# Designing a minibinder against bacterial dihydrofolate reductase

The target is a bacterial dihydrofolate reductase, the enzyme that reduces dihydrofolate to tetrahydrofolate.

Target sequence: MILSHIAAMAKNRVIGKDNKLPWHLPEDLRFFKKMTDGRIMIMGRKTFESLPGHLPNRHHIIVSRSHFVADEGDVDFVSSIDEALKLAEELIADPSEEVFIVGGGEIYKQTLDKVDRIYLTVIDQEVEGDAKYPEFDESRFILEKDEGRPGPPPFAFRTYVRK

Starting 83-residue binder: EKEYNRKEIREVFDRALEKFGDALTPKEQKDYERFRDVVVKDYSTMSAKMIKAQIAYAFDWLNLFADIEKLEEYLDKVLKELQ

Predicted starting complex, target first:
Amino acid sequence: MILSHIAAMAKNRVIGKDNKLPWHLPEDLRFFKKMTDGRIMIMGRKTFESLPGHLPNRHHIIVSRSHFVADEGDVDFVSSIDEALKLAEELIADPSEEVFIVGGGEIYKQTLDKVDRIYLTVIDQEVEGDAKYPEFDESRFILEKDEGRPGPPPFAFRTYVRK
Amino acid sequence: EKEYNRKEIREVFDRALEKFGDALTPKEQKDYERFRDVVVKDYSTMSAKMIKAQIAYAFDWLNLFADIEKLEEYLDKVLKELQ
Repeated sequence: MILSHIAAMAKNRVIGKDNKLPWHLPEDLRFFKKMTDGRIMIMGRKTFESLPGHLPNRHHIIVSRSHFVADEGDVDFVSSIDEALKLAEELIADPSEEVFIVGGGEIYKQTLDKVDRIYLTVIDQEVEGDAKYPEFDESRFILEKDEGRPGPPPFAFRTYVRK
Repeated sequence: EKEYNRKEIREVFDRALEKFGDALTPKEQKDYERFRDVVVKDYSTMSAKMIKAQIAYAFDWLNLFADIEKLEEYLDKVLKELQ
């Protein structure tokens, strides 16, 4: 499988405050929906609980270290990141399929050394928040795309591919 | 700029649902209300910009919002009334 991060962050790397997005950016949400359509999404329990609802045509794998309820048809709960990755590998039909890590900050941090691609929307403002996208060694990646948008606020879609 | 308390944040969410919620299915209305409860629990105060962002995000996420401009115009009115 191809393991990807998909995230939106402020200029100061903030991705959320109290598990909520501090912005509404329709172009980024359309990009997120387009990229993840028909794919597996891996996320932490707090991120899952912060969503307004399930997205159709996706499979949700939720990492939770505490007790969890029974699975639903489009949702599986697992107790570790390694279990999430193993389950995703079992569920894909083709080894070239993309599987998305969609947050939060701790899940990004723990999967950063395994990720093949990073889709990172960088918003040109500083925002107060308690969750951040992890710093990473960008020299390990090829910056395949850096597409600016006028906003408001101005932002860029960046795509990093592991060398 | 005014910071809105939990009662005011909830009021803005509820008025948005009252005004525009006819476009949402019963399940989507329940999902919106759950999201409102999470936001109100997690934030003791919010700015007007943040409240608008959360509400617009919820409607956009649920795939039922056709006119963000009308929603934001209405939210500006509600937020001004609560100042």

The site spans the target's K20–H24 loop, the helix bearing L29, F32 and K33, and the stretch from E49 to L55. The binder meets it mainly with helices 2 and 3. All structures and outcomes here are computed, with no affinity measurements behind them. Each step is made on the current lead, the best design so far, and compared with it.

## The surface around target P52

Step 1 makes F35I in helix 2, where the phenylalanine rests against target K20, S50 and P52. This is predicted to destabilize the complex greatly. No reliable binding pose emerges, possibly because the shorter, branched isoleucine cannot cover the surface that a flat ring does.

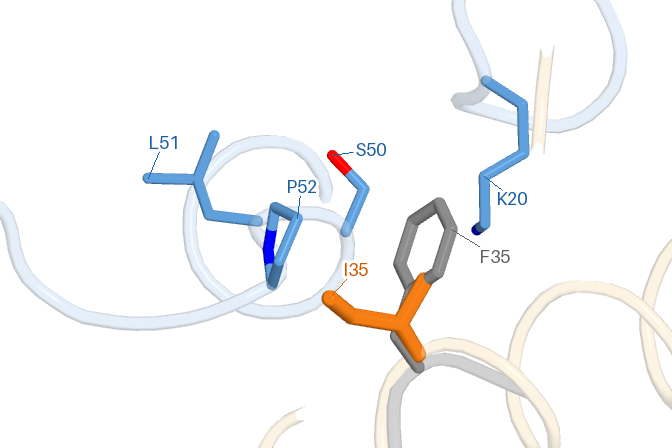
F35I laid onto the earlier design's pose near target K20, S50, L51 and P52, with the old side chain gray, the new one orange and target residues blue. Each close-up shows one of several predicted models, with close polar atoms joined by dashes; the text goes by what most predictions agree on, which may be fewer bonds.

Step 2 combines F35Q/Y57W/L62I. All three original residues touch target P52, and Y57 also reaches target L21 and L29. The prediction is again severe destabilization, with no dependable pose. Disturbed packing around the proline is a plausible cause, but no single change can be blamed.

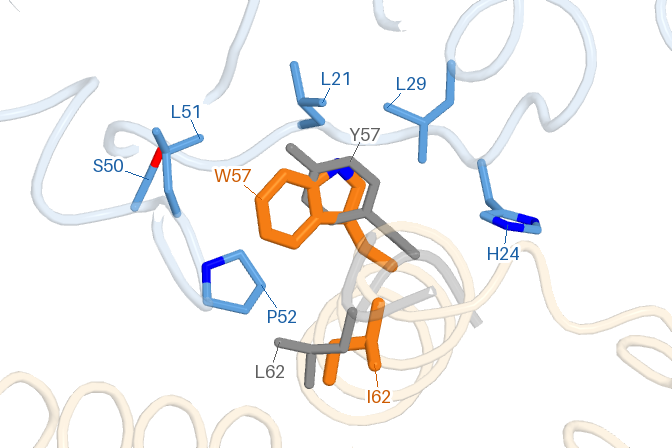
Y57W and L62I with target L21, H24, L29 and S50–P52.

## Helix 3 along the K20–H24 loop

Step 3 introduces D60F. The aspartate hydrogen-bonds to target H24, lies against it and L29, and bonds through its backbone to target K33. The change is predicted to destabilize the complex. Phenylalanine adds contact with target P26 and R30 but loses the hydrogen bond to H24, which appears to be worth more.

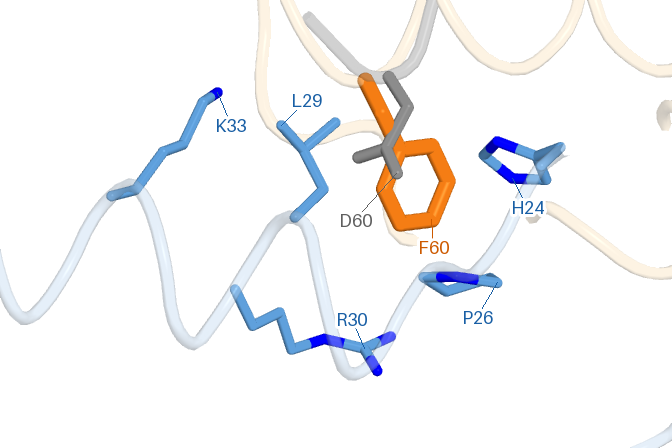
D60F with target H24, P26, L29, R30 and K33.

Step 4 makes A56L, at an alanine touching target H24. Leucine is predicted to stabilize the complex and enters the lead. It probably covers the histidine ring more fully, and binder K49 now meets target P22.

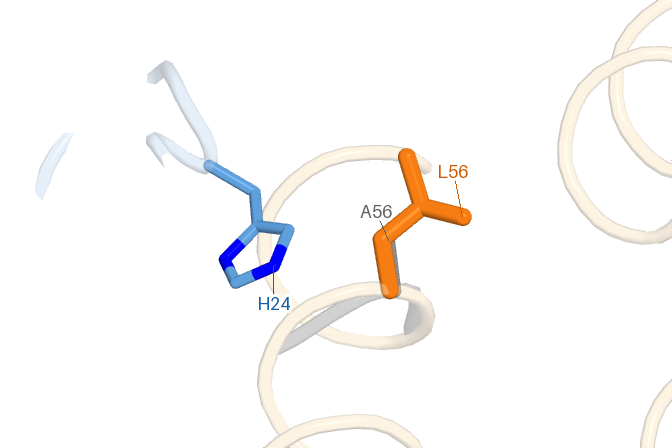
A56L beside target H24.

In step 5, Q54N shortens a residue that lies against target K20 and hydrogen-bonds to the backbone of target L21. The complex is predicted to be destabilized. Asparagine keeps the bond but loses K20, suggesting insufficient reach, and binder K49 and Y57 lose contact with target P22 and H24, respectively.

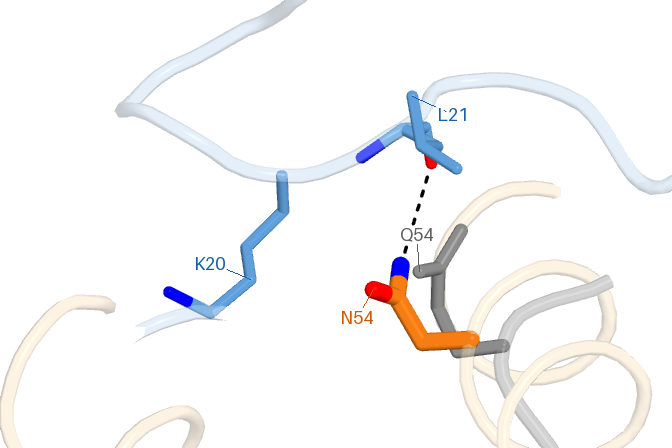
Q54N with target K20 and L21.

Step 6, L56K, replaces the leucine resting on target H24. Strong destabilization is predicted. Lysine still touches the histidine and binder D42 gains a salt bridge to target K20, but binder Y57 leaves H24. A positive charge likely suits this ring less well than a nonpolar side chain.

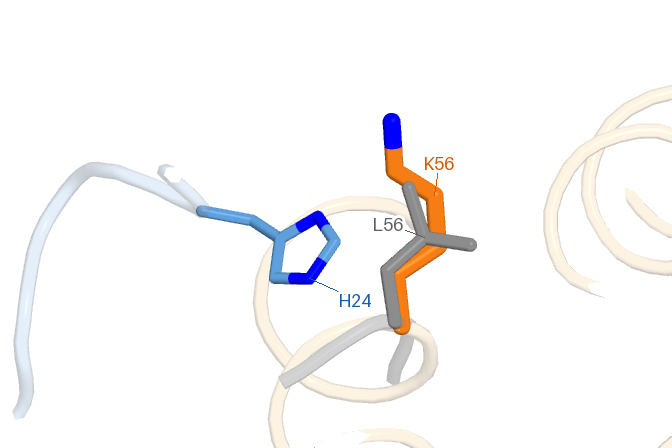
L56K beside target H24.

Step 7 pairs M50Q/L64D. The methionine contacts target L21 and P22, while the loop leucine has no steady partner. Together the changes are predicted to stabilize the complex, and both are carried forward. Binder Q50 touches target P22 and hydrogen-bonds to the target K20 backbone, and binder D64 forms a salt bridge with target K33, although binder Q54 loses its main contacts. Either new polar interaction could account for the gain.

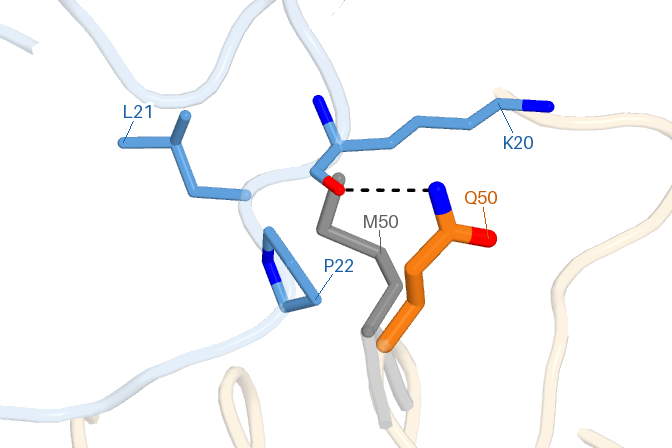
M50Q with target K20, L21 and P22.

## The hydrophobic patch and its flanks

Step 8 makes Q54L/D60M/W61I. Q54 now only grazes the target, D60 bonds to target H24, and W61 lies against target L29, F32, L51, P52 and L55. The set is predicted to destabilize the complex severely. No credible pose remains. Isoleucine is probably too small for the tryptophan's patch, though methionine also cannot replace the aspartate's hydrogen bond.

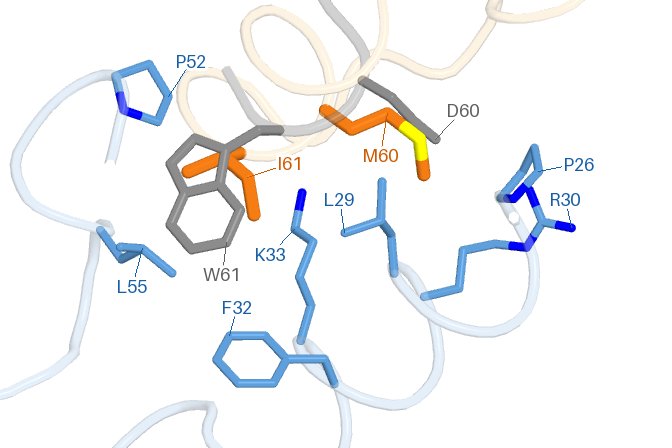
W61I and D60M with target L29, F32, K33, P52 and L55.

Step 9 tests Y43E/A58D/D60E. Y43 touches target K20 and bonds to the target K17 backbone, A58 sits on target P52, and D60 engages target H24 and L29. A large destabilization is predicted. Binder E60 keeps the H24 bond, but E43 finds no steady partner and D58 puts a charge against the nonpolar proline. Either could be costly.

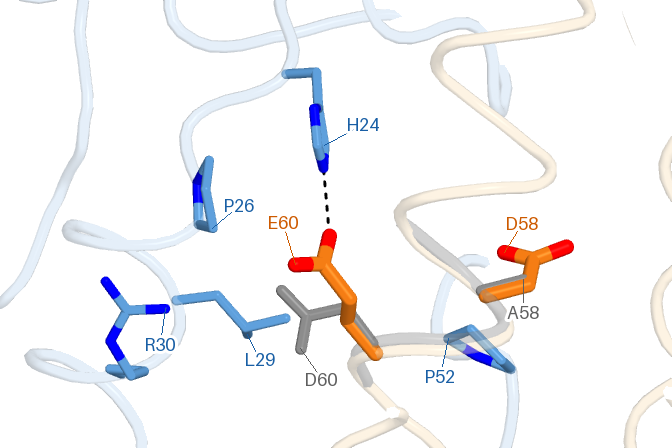
D60E and A58D with target H24, P26, L29, R30 and P52.

Step 10 places aromatic side chains at three positions with Y43W/Q54Y/L56H. The originals respectively contact target K17 and K20, brush the same loop, and cover target H24. This too is predicted to destabilize the complex markedly. Binder W43 lacks the bond to K17, Y54 hardly reaches the target, and H56 stays on H24. Binder R34 loses backbone bonds to target E49 and L51, suggesting a shifted fit.

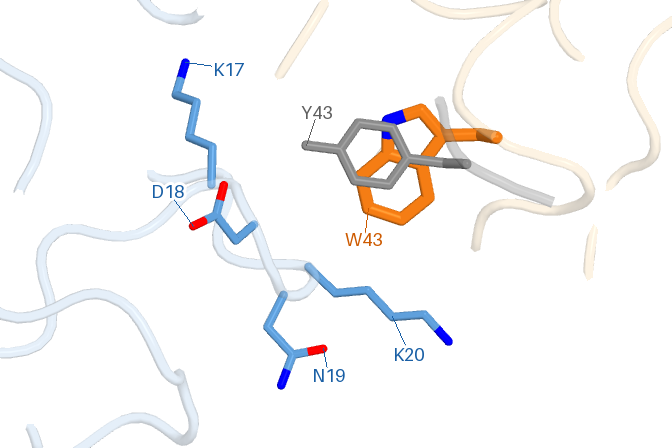
Y43W with target K17–K20.

In step 11, K49V/L56V/L62S shrinks the residues touching target P22, H24 and P52, respectively. The combination is predicted to destabilize the complex. Binder V56 retains H24, but V49 only skims P22 and S62 leaves P52. Reduced coverage of the prolines may outweigh the contacts gained elsewhere.

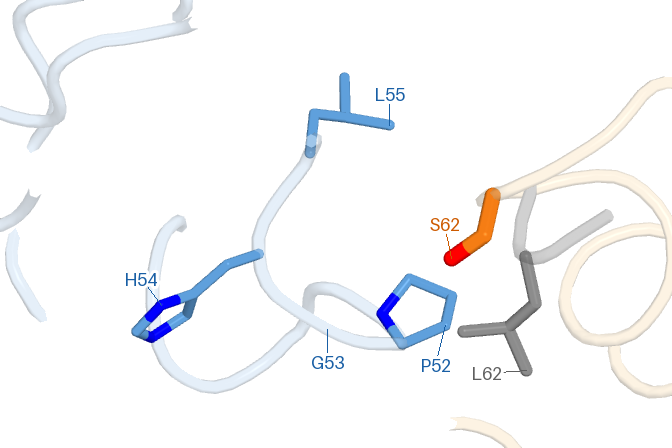
L62S with target P52–L55.

Step 12 makes D31S/L62K, where D31 grazes target P52 and G53 and L62 rests on P52. The predicted destabilization is large. Serine remains peripheral, while lysine moves to target P56 and binder R34 loses its bond to the P52 backbone. Weakened packing around P52 is again a possible explanation.

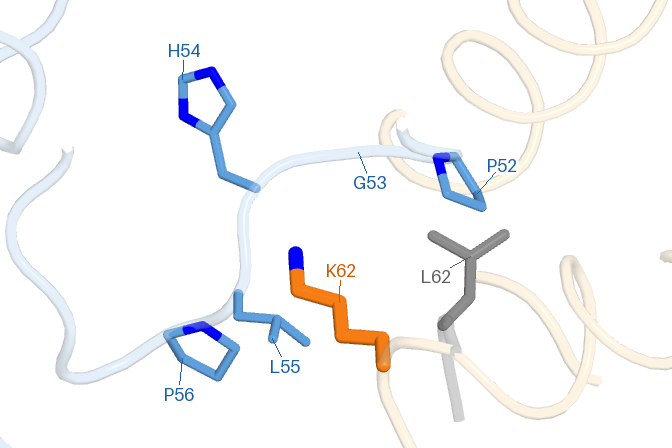
L62K with target P52–P56.

## Helices 2 and 3 between the target prolines

Step 13 combines F35W/Q50D/Y57V. In the current lead, F35 touches target P52, Q50 engages target K20 and P22, and Y57 spans target H24 and P52. The complex is predicted to be greatly destabilized. Tryptophan reaches target K20 and S50–P52, but binder D50 loses steady contact and V57 loses P52. Those losses could mask any benefit of the larger ring.

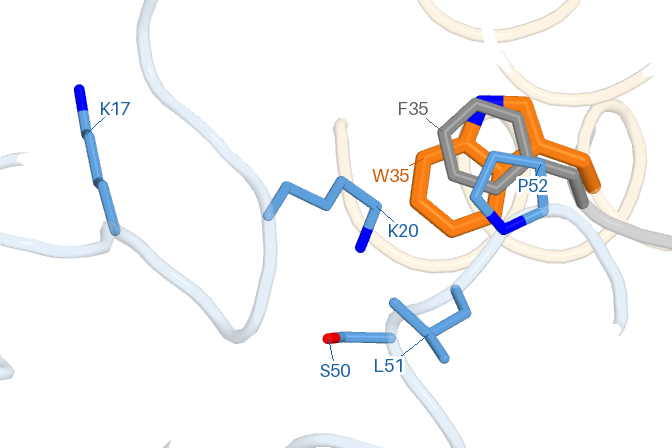
F35W with target K17, K20 and S50–P52.

Step 14 makes F35Y/M46A/F65D. F35 lies on target P52, and neither loop residue has steady target contact. The set is predicted to stabilize the complex and becomes the current lead. Tyrosine extends across target S50, L51 and P52, while binder A46 and D65 make no lasting contact. The broader packing may help, but indirect effects of the loop changes cannot be excluded.

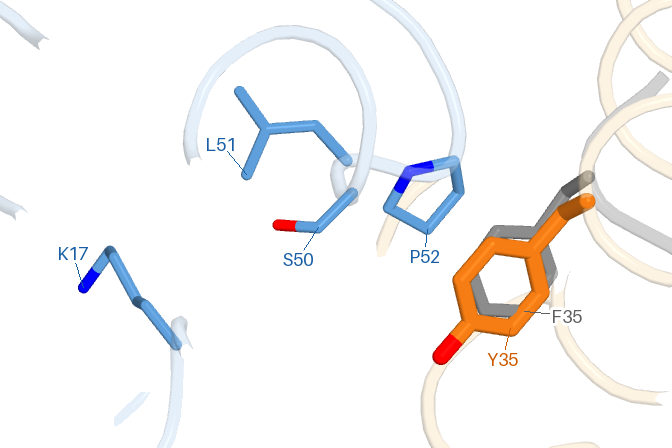
F35Y with target K17 and S50–P52.

Step 15 introduces D31Q/Y57G, replacing residues that contact target G53 and target H24 and P52, respectively. It is predicted to destabilize the complex sharply. Glutamine keeps G53, whereas glycine scarcely meets H24, and binder Q50 and A53 lose target P22. Removing the ring probably leaves a gap, and glycine may also loosen helix 3.

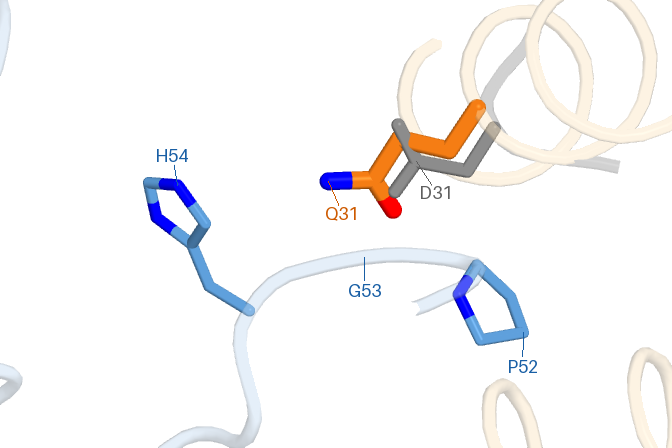
D31Q with target P52, G53 and H54.

Step 16, K49R, exchanges the lysine lying on target P22. Predicted stability is essentially unchanged, so the lead keeps lysine. Arginine hydrogen-bonds to the P22 backbone, apparently an even trade for the packing.

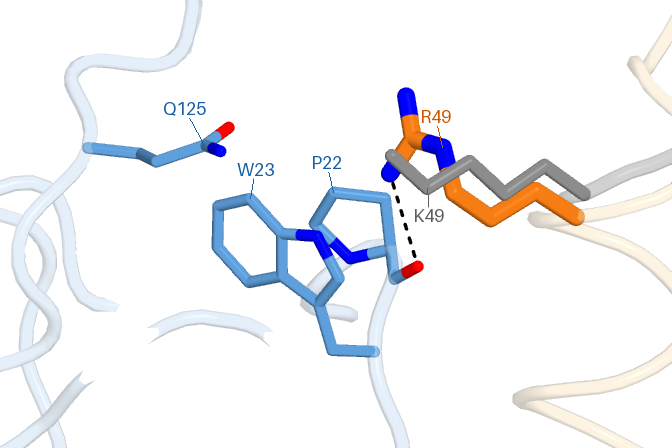
K49R with target P22, W23 and Q125.

Step 17 makes A53M at an alanine set against target P22 and W23. Methionine is predicted to destabilize the complex. It keeps both partners, but binder Q50 loses P22, which suggests crowding.

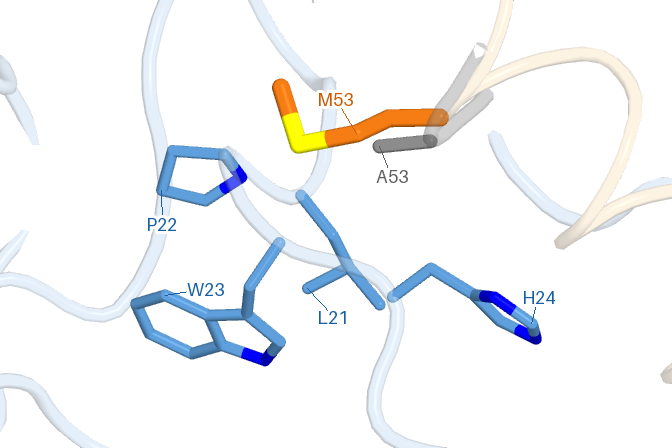
A53M with target L21–H24.

## The overall interface

The best design is that of step 14, carrying F35Y/M46A/M50Q/A56L/L64D/F65D. Its interface is confidently modelled, and its complex is predicted to be much more stable than the starting one.

Final sequence: EKEYNRKEIREVFDRALEKFGDALTPKEQKDYERYRDVVVKDYSTASAKQIKAQILYAFDWLNDDADIEKLEEYLDKVLKELQ

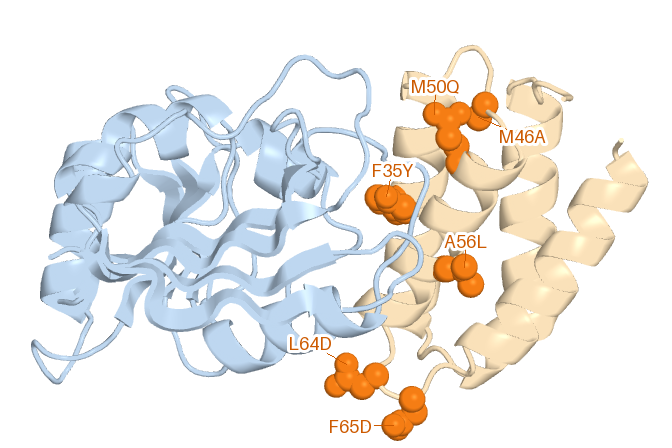
The final complex, with the target pale blue, the binder pale orange and side chains that differ from the start as orange spheres.

The predictions favor aromatic and nonpolar side chains around target P52. Binder W61 covers the patch from target L29 and F32 to L55, while Y35, Y57, A58 and L62 surround the proline and R34 bonds to the nearby target backbone. Support for a ring at binder position 35 includes a single change, whereas positions 57, 58, 61 and 62 were altered only in combinations.

Along the target's K20–H24 loop, the predictions favor a small binder residue at 53, leucine at 56, glutamine over asparagine at 54, and aspartate at 60 to bond with target H24. Position 49 accepts lysine or arginine. Binder D42 and D64 pair with target K20 and K33, Y43 lies on K20 and Q50 on P22, although the benefit of Q50 and D64 is established only jointly.

The predictions argue against isoleucine at binder position 35, methionine at 53, lysine at 56 and phenylalanine at 60. Less certainly, they disfavor shrinking the rings at 57 and 61 or placing charge at 58 and 62.